A phenylalanine on one of the target's strands lay against several side chains of the starting design, an 89-residue helical minibinder. The target was a DUF3823 domain-containing protein from Emticicia aquatilis, possibly a single domain of it.

Target: MTFGSCSRQETVPKEYSEFKGELFGKQVVISEKDSANINTVRVLGVNPNGEYTGAIVTNSLFFSGDDCITVGAWFFNAYAHAENPKDSLYKFLKNSLVVGQKAENIVGQRLSWNVYYKKANNIKLLEGENKNIEVVEVREVTTERNKIQQGYFPKTFWATYKIRGTFDELGKIDGVLKLKYLIY

Starting binder: MLSPAEKAKRVLEGVINMLDELYEGAEEAAAKGGEKSRRLALTLAIAILHLIEGSDEYMELTPDDPEVTRPVIEKQDALVEAIEKKLAQ

Folding the sequences together gives this model.
């Protein structure tokens, strides 16, 4: 069984999510190009009545085995517009991904970052000191032509974060994390 | 006009659905096997933990109402236990 497919050759450079910086005393580059290193999870909250109640987006970047850096963004708003779940996620990300946004909750939204270790049967949060995260760049990119008669098209957010923190005897994380968010 | 308790109830009902969707995804990813799927399952599990933390903040705003809070607490506890069992494999 053979599917006849032919990709048109395009010279658009592929752009990847990545971390660049200091990770526990070493300068590293960790990139989405190396499959399984960076994952994004997103889910929309809709109650049984069809009302949109919130969203969560979690990113993980795996730097050693099953140990990872995570960035979480979430909010809950029972009265956010329940017109279209994807439009609500777009609005959520647009409101959360603003240059200067930090970990503290602003206007009912949260942005956090953490380090998790997998030890035996558990995922454990690694406590850090002087942790900081800040959105330092945001790009919104439309990846398909808008089909006006159908009224939708996929979008891509790119957010760049500066993150740093100190983790006891392990040392310091200090770097730049670039993440891709897809909206359909 | 909705009371704070009614608002919290609607949010928490949505949390239950989000937890269910995340866990179904984690089970599917874990079942596929391999490094990519295992790391996806871990990411889904972390998302559940973040959601539990966020929903606890909303339960603090809710009056003690077993109809609202008990289903959430039971779901949270079951999912934490299930995550530990799945990650042991």
């Amino acid at each position: 069984m053979t599917f006849g497919s032919c990709s048109r050759q395009e010279t658009v450079p592929k752009e990847y999510s990545e971390f660049k910086g200091e990770l526990f005393g070493k300068q590293v580059v960790i990139s989405e190009k190396d499959s399984a290193n960076i994952n994004t999870v997103r889910v929309l909250g809709v109650n049984p009545n069809g009302e949109y109640t919130g969203a969560i987006v979690t990113n993980s970047l795996f730097f050693s085995g099953d140990d990872c850096i995570t960035v979480g963004a979430w909010f809950f708003n029972a009265y956010a517009h329940a017109e279209n779940p994807k439009d609500s996620l777009y609005k959520f990300l647009k409101n959360s991904l603003v240059v200067g946004q930090k970990a503290e909750n602003i206007v009912g939204q949260r942005l956090s970052w953490n380090v998790y270790y997998k030890k035996a049967n558990n995922i454990k949060l690694l406590e850090g000191e002087n942790k900081n995260i800040e959105v330092v760049e945001v790009r919104e990119v439309t990846t398909e032509r808008n089909k006006i008669q159908q009224g939708y098209f996929p979008k891509t957010f790119w957010a760049t974060y500066k993150i740093r923190g100190t983790f006891d005897e392990l040392g310091k994380i200090d770097g730049v994390l670039k993440l891709k968010y897809l909206i359909y | 006009m909705l009371s704070p308790a009614e608002k919290a109830k609607r949010v928490l009902e949505g949390v239950i659905n989000m937890l269910d969707e995340l866990y179904e995804g984690a089970e599917e990813a874990a079942a596929k096997g391999g490094e990519k799927s295992r790391r996806l399952a871990l990411t889904l599990a972390i998302a559940i933990l973040h959601l539990i933390e966020g929903s606890d903040e909303y339960m603090e705003l809710t009056p003690d109402d077993p109809e609202v809070t008990r289903p959430v607490i039971e779901k949270q506890d079951a999912l934490v236990e299930a995550i530990e069992k799945k990650l042991a494999q």

All structures and binding outcomes were computed, not measured. Each candidate added mutations to the reference, the best binder so far, and was compared with it.

## Candidate 1

With L to I at position 40, I to V at 46 and A to M at 47, the binder was predicted to grip far worse. Binder V46 still touched target T70 and Y116, while M47 spread beyond target T58 to V41, V43 and I56. Contacts slipped elsewhere, suggesting that methionine crowded the interface.

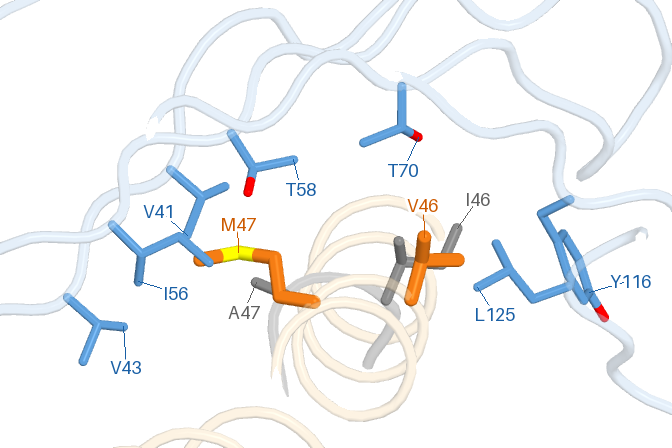
Positions 46 and 47 near target T58, T70 and Y116, with old side chains gray, new ones orange and target residues blue. Here and below, any dashes link polar atoms that lie close in one sampled model; the description keeps to bonds found in a majority of the models.

## Candidate 2

Predicted binding after R to D at position 39 and S to E at 55 was far weaker, with no reliable pose. Binder R39 had hydrogen-bonded to target N37 and the backbone of A36 and G65. Aspartate could not donate those bonds and may have repelled target D66.

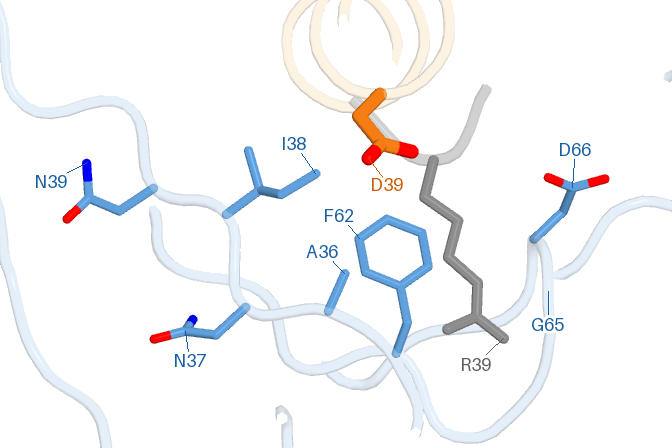
R to D at position 39, near target A36, G65 and D66.

## Candidate 3

Changing L to F at positions 44 and 51 left predicted binding greatly weakened. The leucines had rested on target V41 and F76, respectively. No convincing complex emerged to show which ring was poorly tolerated.

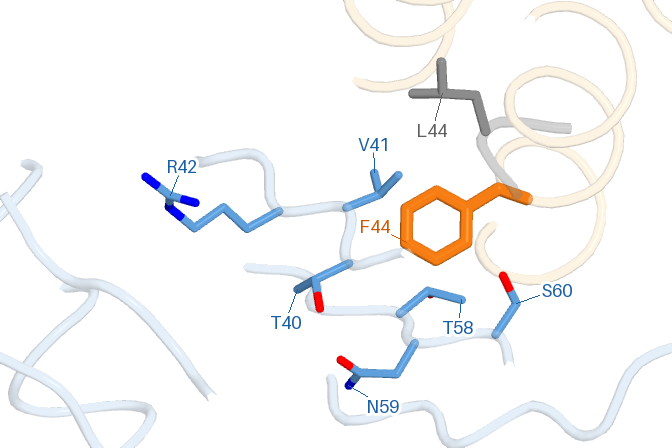
L to F at position 44, overlaid on the earlier pose near target V41.

## Candidate 4

Together, L to W at position 22, R to N at 39 and H to V at 50 sharply reduced predicted affinity. Binder W22 met target I56 instead of V43, and V50 touched target W74 and Y116. Binder N39 kept target F62 but lost arginine's hydrogen bonds.

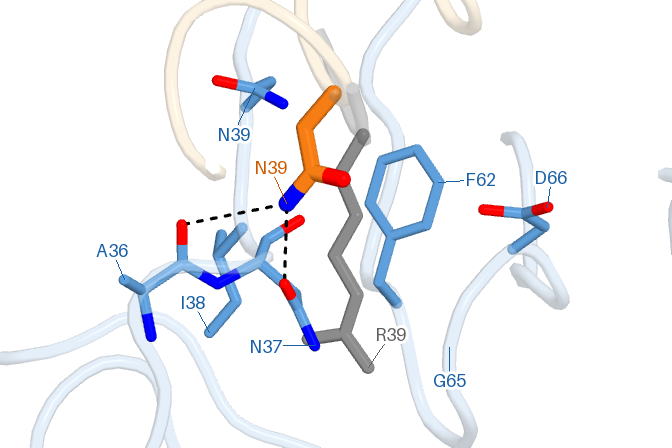
R to N at position 39, near target N37 and F62.

## Candidate 5

The combination of L to R at position 22, R to F at 38 and E to K at 57 was a large predicted loss. It removed the binder's salt bridges to target D66 and R110 and replaced a greasy partner of target V43 with a charge. The pose became uncertain.

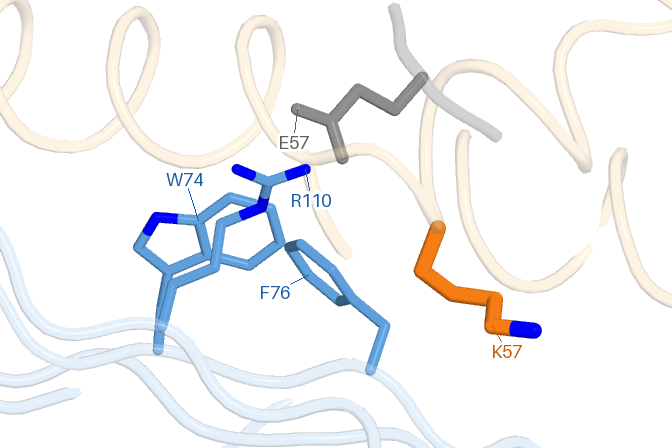
E to K at position 57, overlaid on the earlier pose near target R110.

## Candidate 6

With V to I at position 11, E to K at 35 and Y to F at 58, the modelled grip was better. Binder I11 and F58 both stayed on target F76, with I11 touching N77 in place of A78. Binder K35 made no lasting contact, while L61 reached target V107. A more hydrophobic cover for target F76 may have helped. This became the reference.

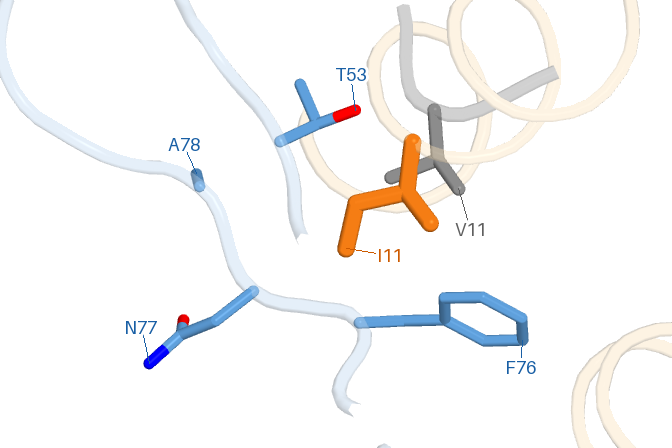
V to I at position 11, near target F76 and N77.

## Candidate 7

Binding after E to I at position 21 and H to N at 50 was computed to be weaker. Binder I21 settled against target V43, but N50 traded histidine's hydrogen bond to target T58 and packing on G72 for a bond to N114. The smaller amide perhaps filled that space less well.

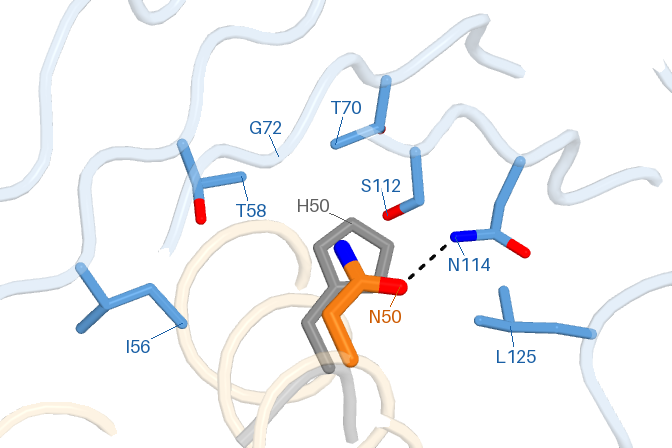
H to N at position 50, near target T58, G72 and N114.

## Candidate 8

Relative to the reference, L to V at position 44, I to V at 46 and S to E at 55 greatly weakened predicted binding. No dependable pose remained. Only binder I46 had made steady contacts, with target T70 and Y116, so shortening it was one plausible cause.

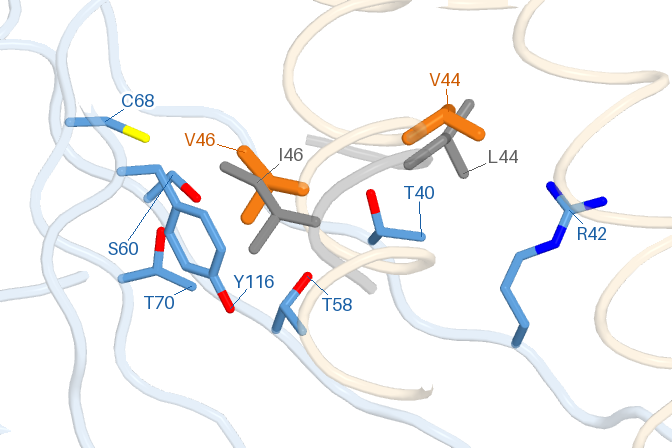
Valines at positions 44 and 46, near target T58, T70 and Y116.

## Candidate 9

Introducing I to R at position 46, A to S at 47 and E to Q at 53 strongly lowered expected affinity. Binder R46 hydrogen-bonded to the backbone of target D66, and S47 to target T58, while Q53 only grazed the surface. The new bonds may not have repaid the cost of burying polar groups.

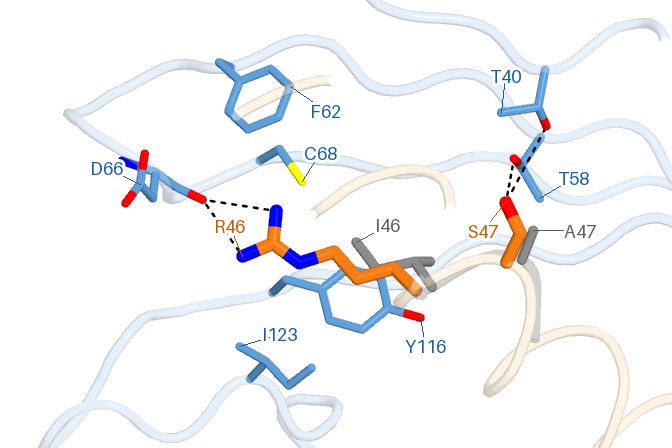
I to R at position 46 and A to S at 47, near target D66 and T58.

## Candidate 10

Making R to V at position 10, M to W at 18 and A to H at 47 was a major loss for modelled binding, and no pose was trustworthy. The salt bridge to target E51 was removed. Bulky rings may also have fitted poorly where binder M18 had met target L44, A55 and I56, and binder A47 had met target T58.

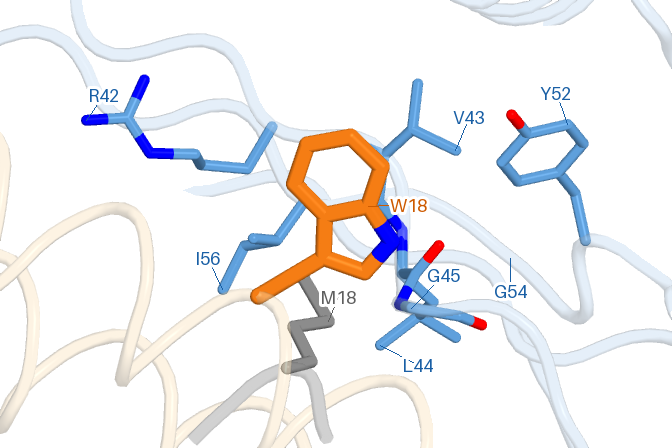
M to W at position 18, overlaid on the earlier pose near target L44 and I56.

## Candidate 11

With R to H at position 10 and L to F at 40, the binder was expected to grip worse. Binder H10 touched target P48 instead of pairing with E51, and F40 found target I38. Binder N17 lost its hydrogen bond to the target V46 backbone, suggesting that the first helix had loosened.

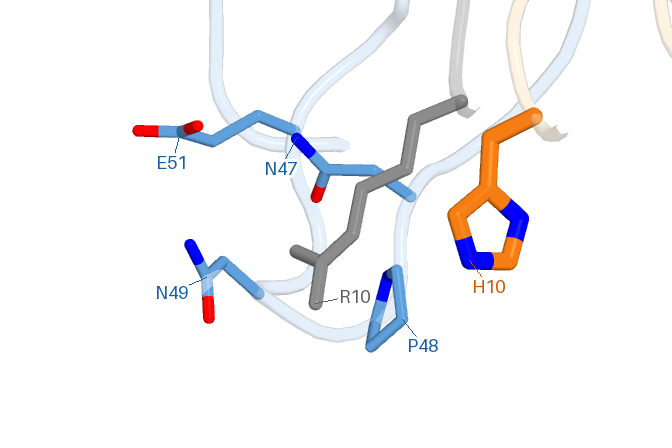
R to H at position 10, near target P48 and E51.

## Candidate 12

Predicted binding after V to I at position 15 and L to Y at 44 was stronger. Binder I15 stayed on target F76, and Y44 lay against target V41, which the reference's leucine had not steadily touched. Binder K36 also gained a hydrogen bond to target S35. Fuller packing was a likely explanation, though neither mutation was tested alone. This became the reference.

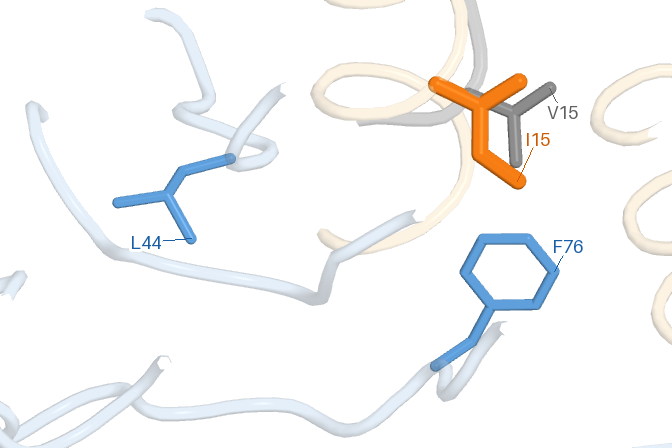
V to I at position 15, near target L44 and F76.

## Candidate 13

Predicted binding was much weakened by Y to I at position 44, A to I at 47 and A to Y at 88, leaving no credible pose. The ring on target V41 was gone, and a branched side chain may have been too large against target T58.

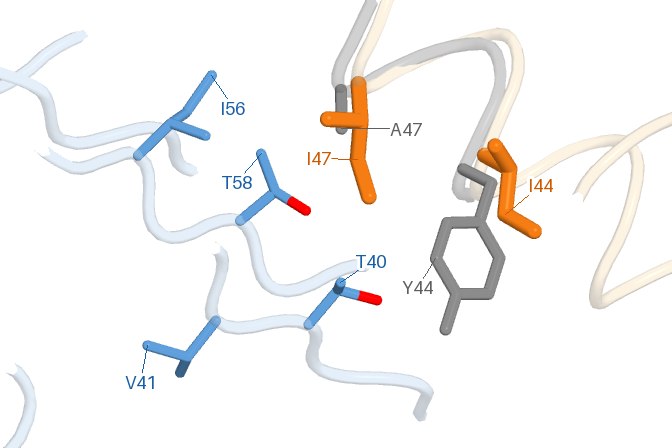
Isoleucines at positions 44 and 47, near target V41 and T58.

## Candidate 14

The set of R to N at position 39, L to I at 42 and G to A at 54 was about neutral for predicted affinity. Binder N39 lacked arginine's bonds to the target backbone, but I42 added target Y116, and A54 packed against target W74 and F76. These gains may have offset that loss. The reference stayed.

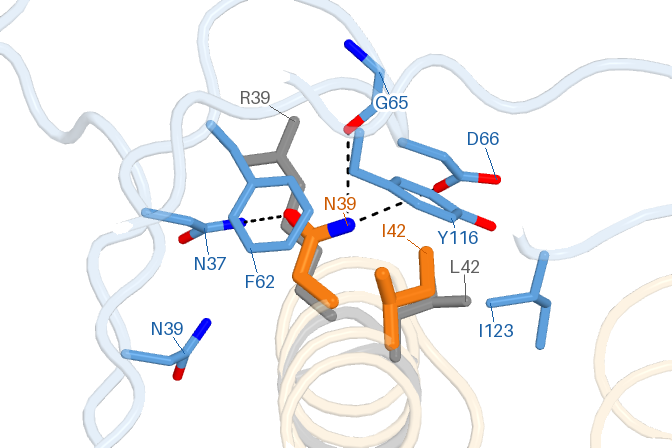
R to N at position 39 and L to I at 42, near target F62 and Y116.

## Candidate 15

Pairing E to Y at position 13 with L to S at 49 was a loss for predicted binding. Binder Y13 touched target N47 as well as P48, but S49 gave up target L125, and binder H50 stopped packing on target T58 and G72. The lost packing probably outweighed the added contact.

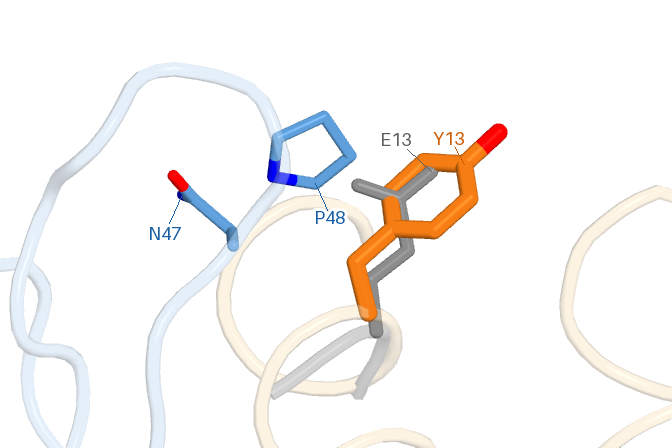
E to Y at position 13, near target N47 and P48.

## The resulting design

Candidate 12 was best overall, with a confidently modelled interface and far better predicted binding than the start. It carried I11, I15, K35, Y44 and F58.

Final binder: MLSPAEKAKRILEGIINMLDELYEGAEEAAAKGGKKSRRLALTYAIAILHLIEGSDEFMELTPDDPEVTRPVIEKQDALVEAIEKKLAQ

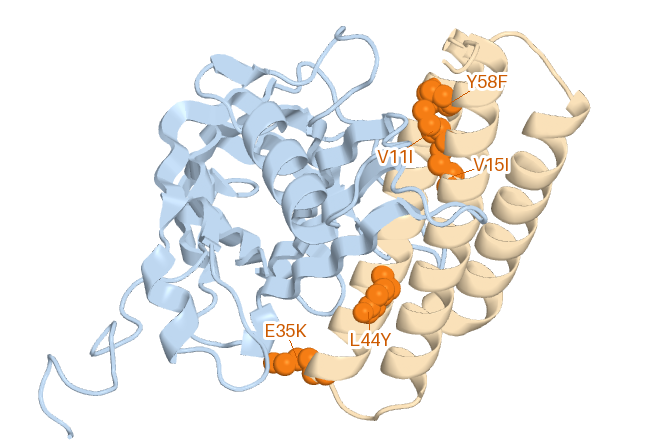
The final complex, with the target pale blue, the binder pale orange and mutated side chains as orange spheres.

## What the target wanted

Since mutations came in groups, these preferences were inferences. The predictions favored hydrophobic binder side chains around target F76 (I11, I15, L51 and F58) and along the strands (M18, L22, I46 and L49). Tyrosine at binder position 44 suited target V41, although phenylalanine there belonged to a much poorer candidate. Target T58 appeared to prefer small A47 and hydrogen-bonding H50 from the binder.

At the edges, the predictions favored keeping binder R10 and R38, paired with target E51 and D66. Binder R39 could give way to asparagine when accompanied by I42 and A54. The changes to avoid were extra bulk at binder positions 18 and 47, acids at 39 and 55, and shorter or polar side chains at 46 and 49.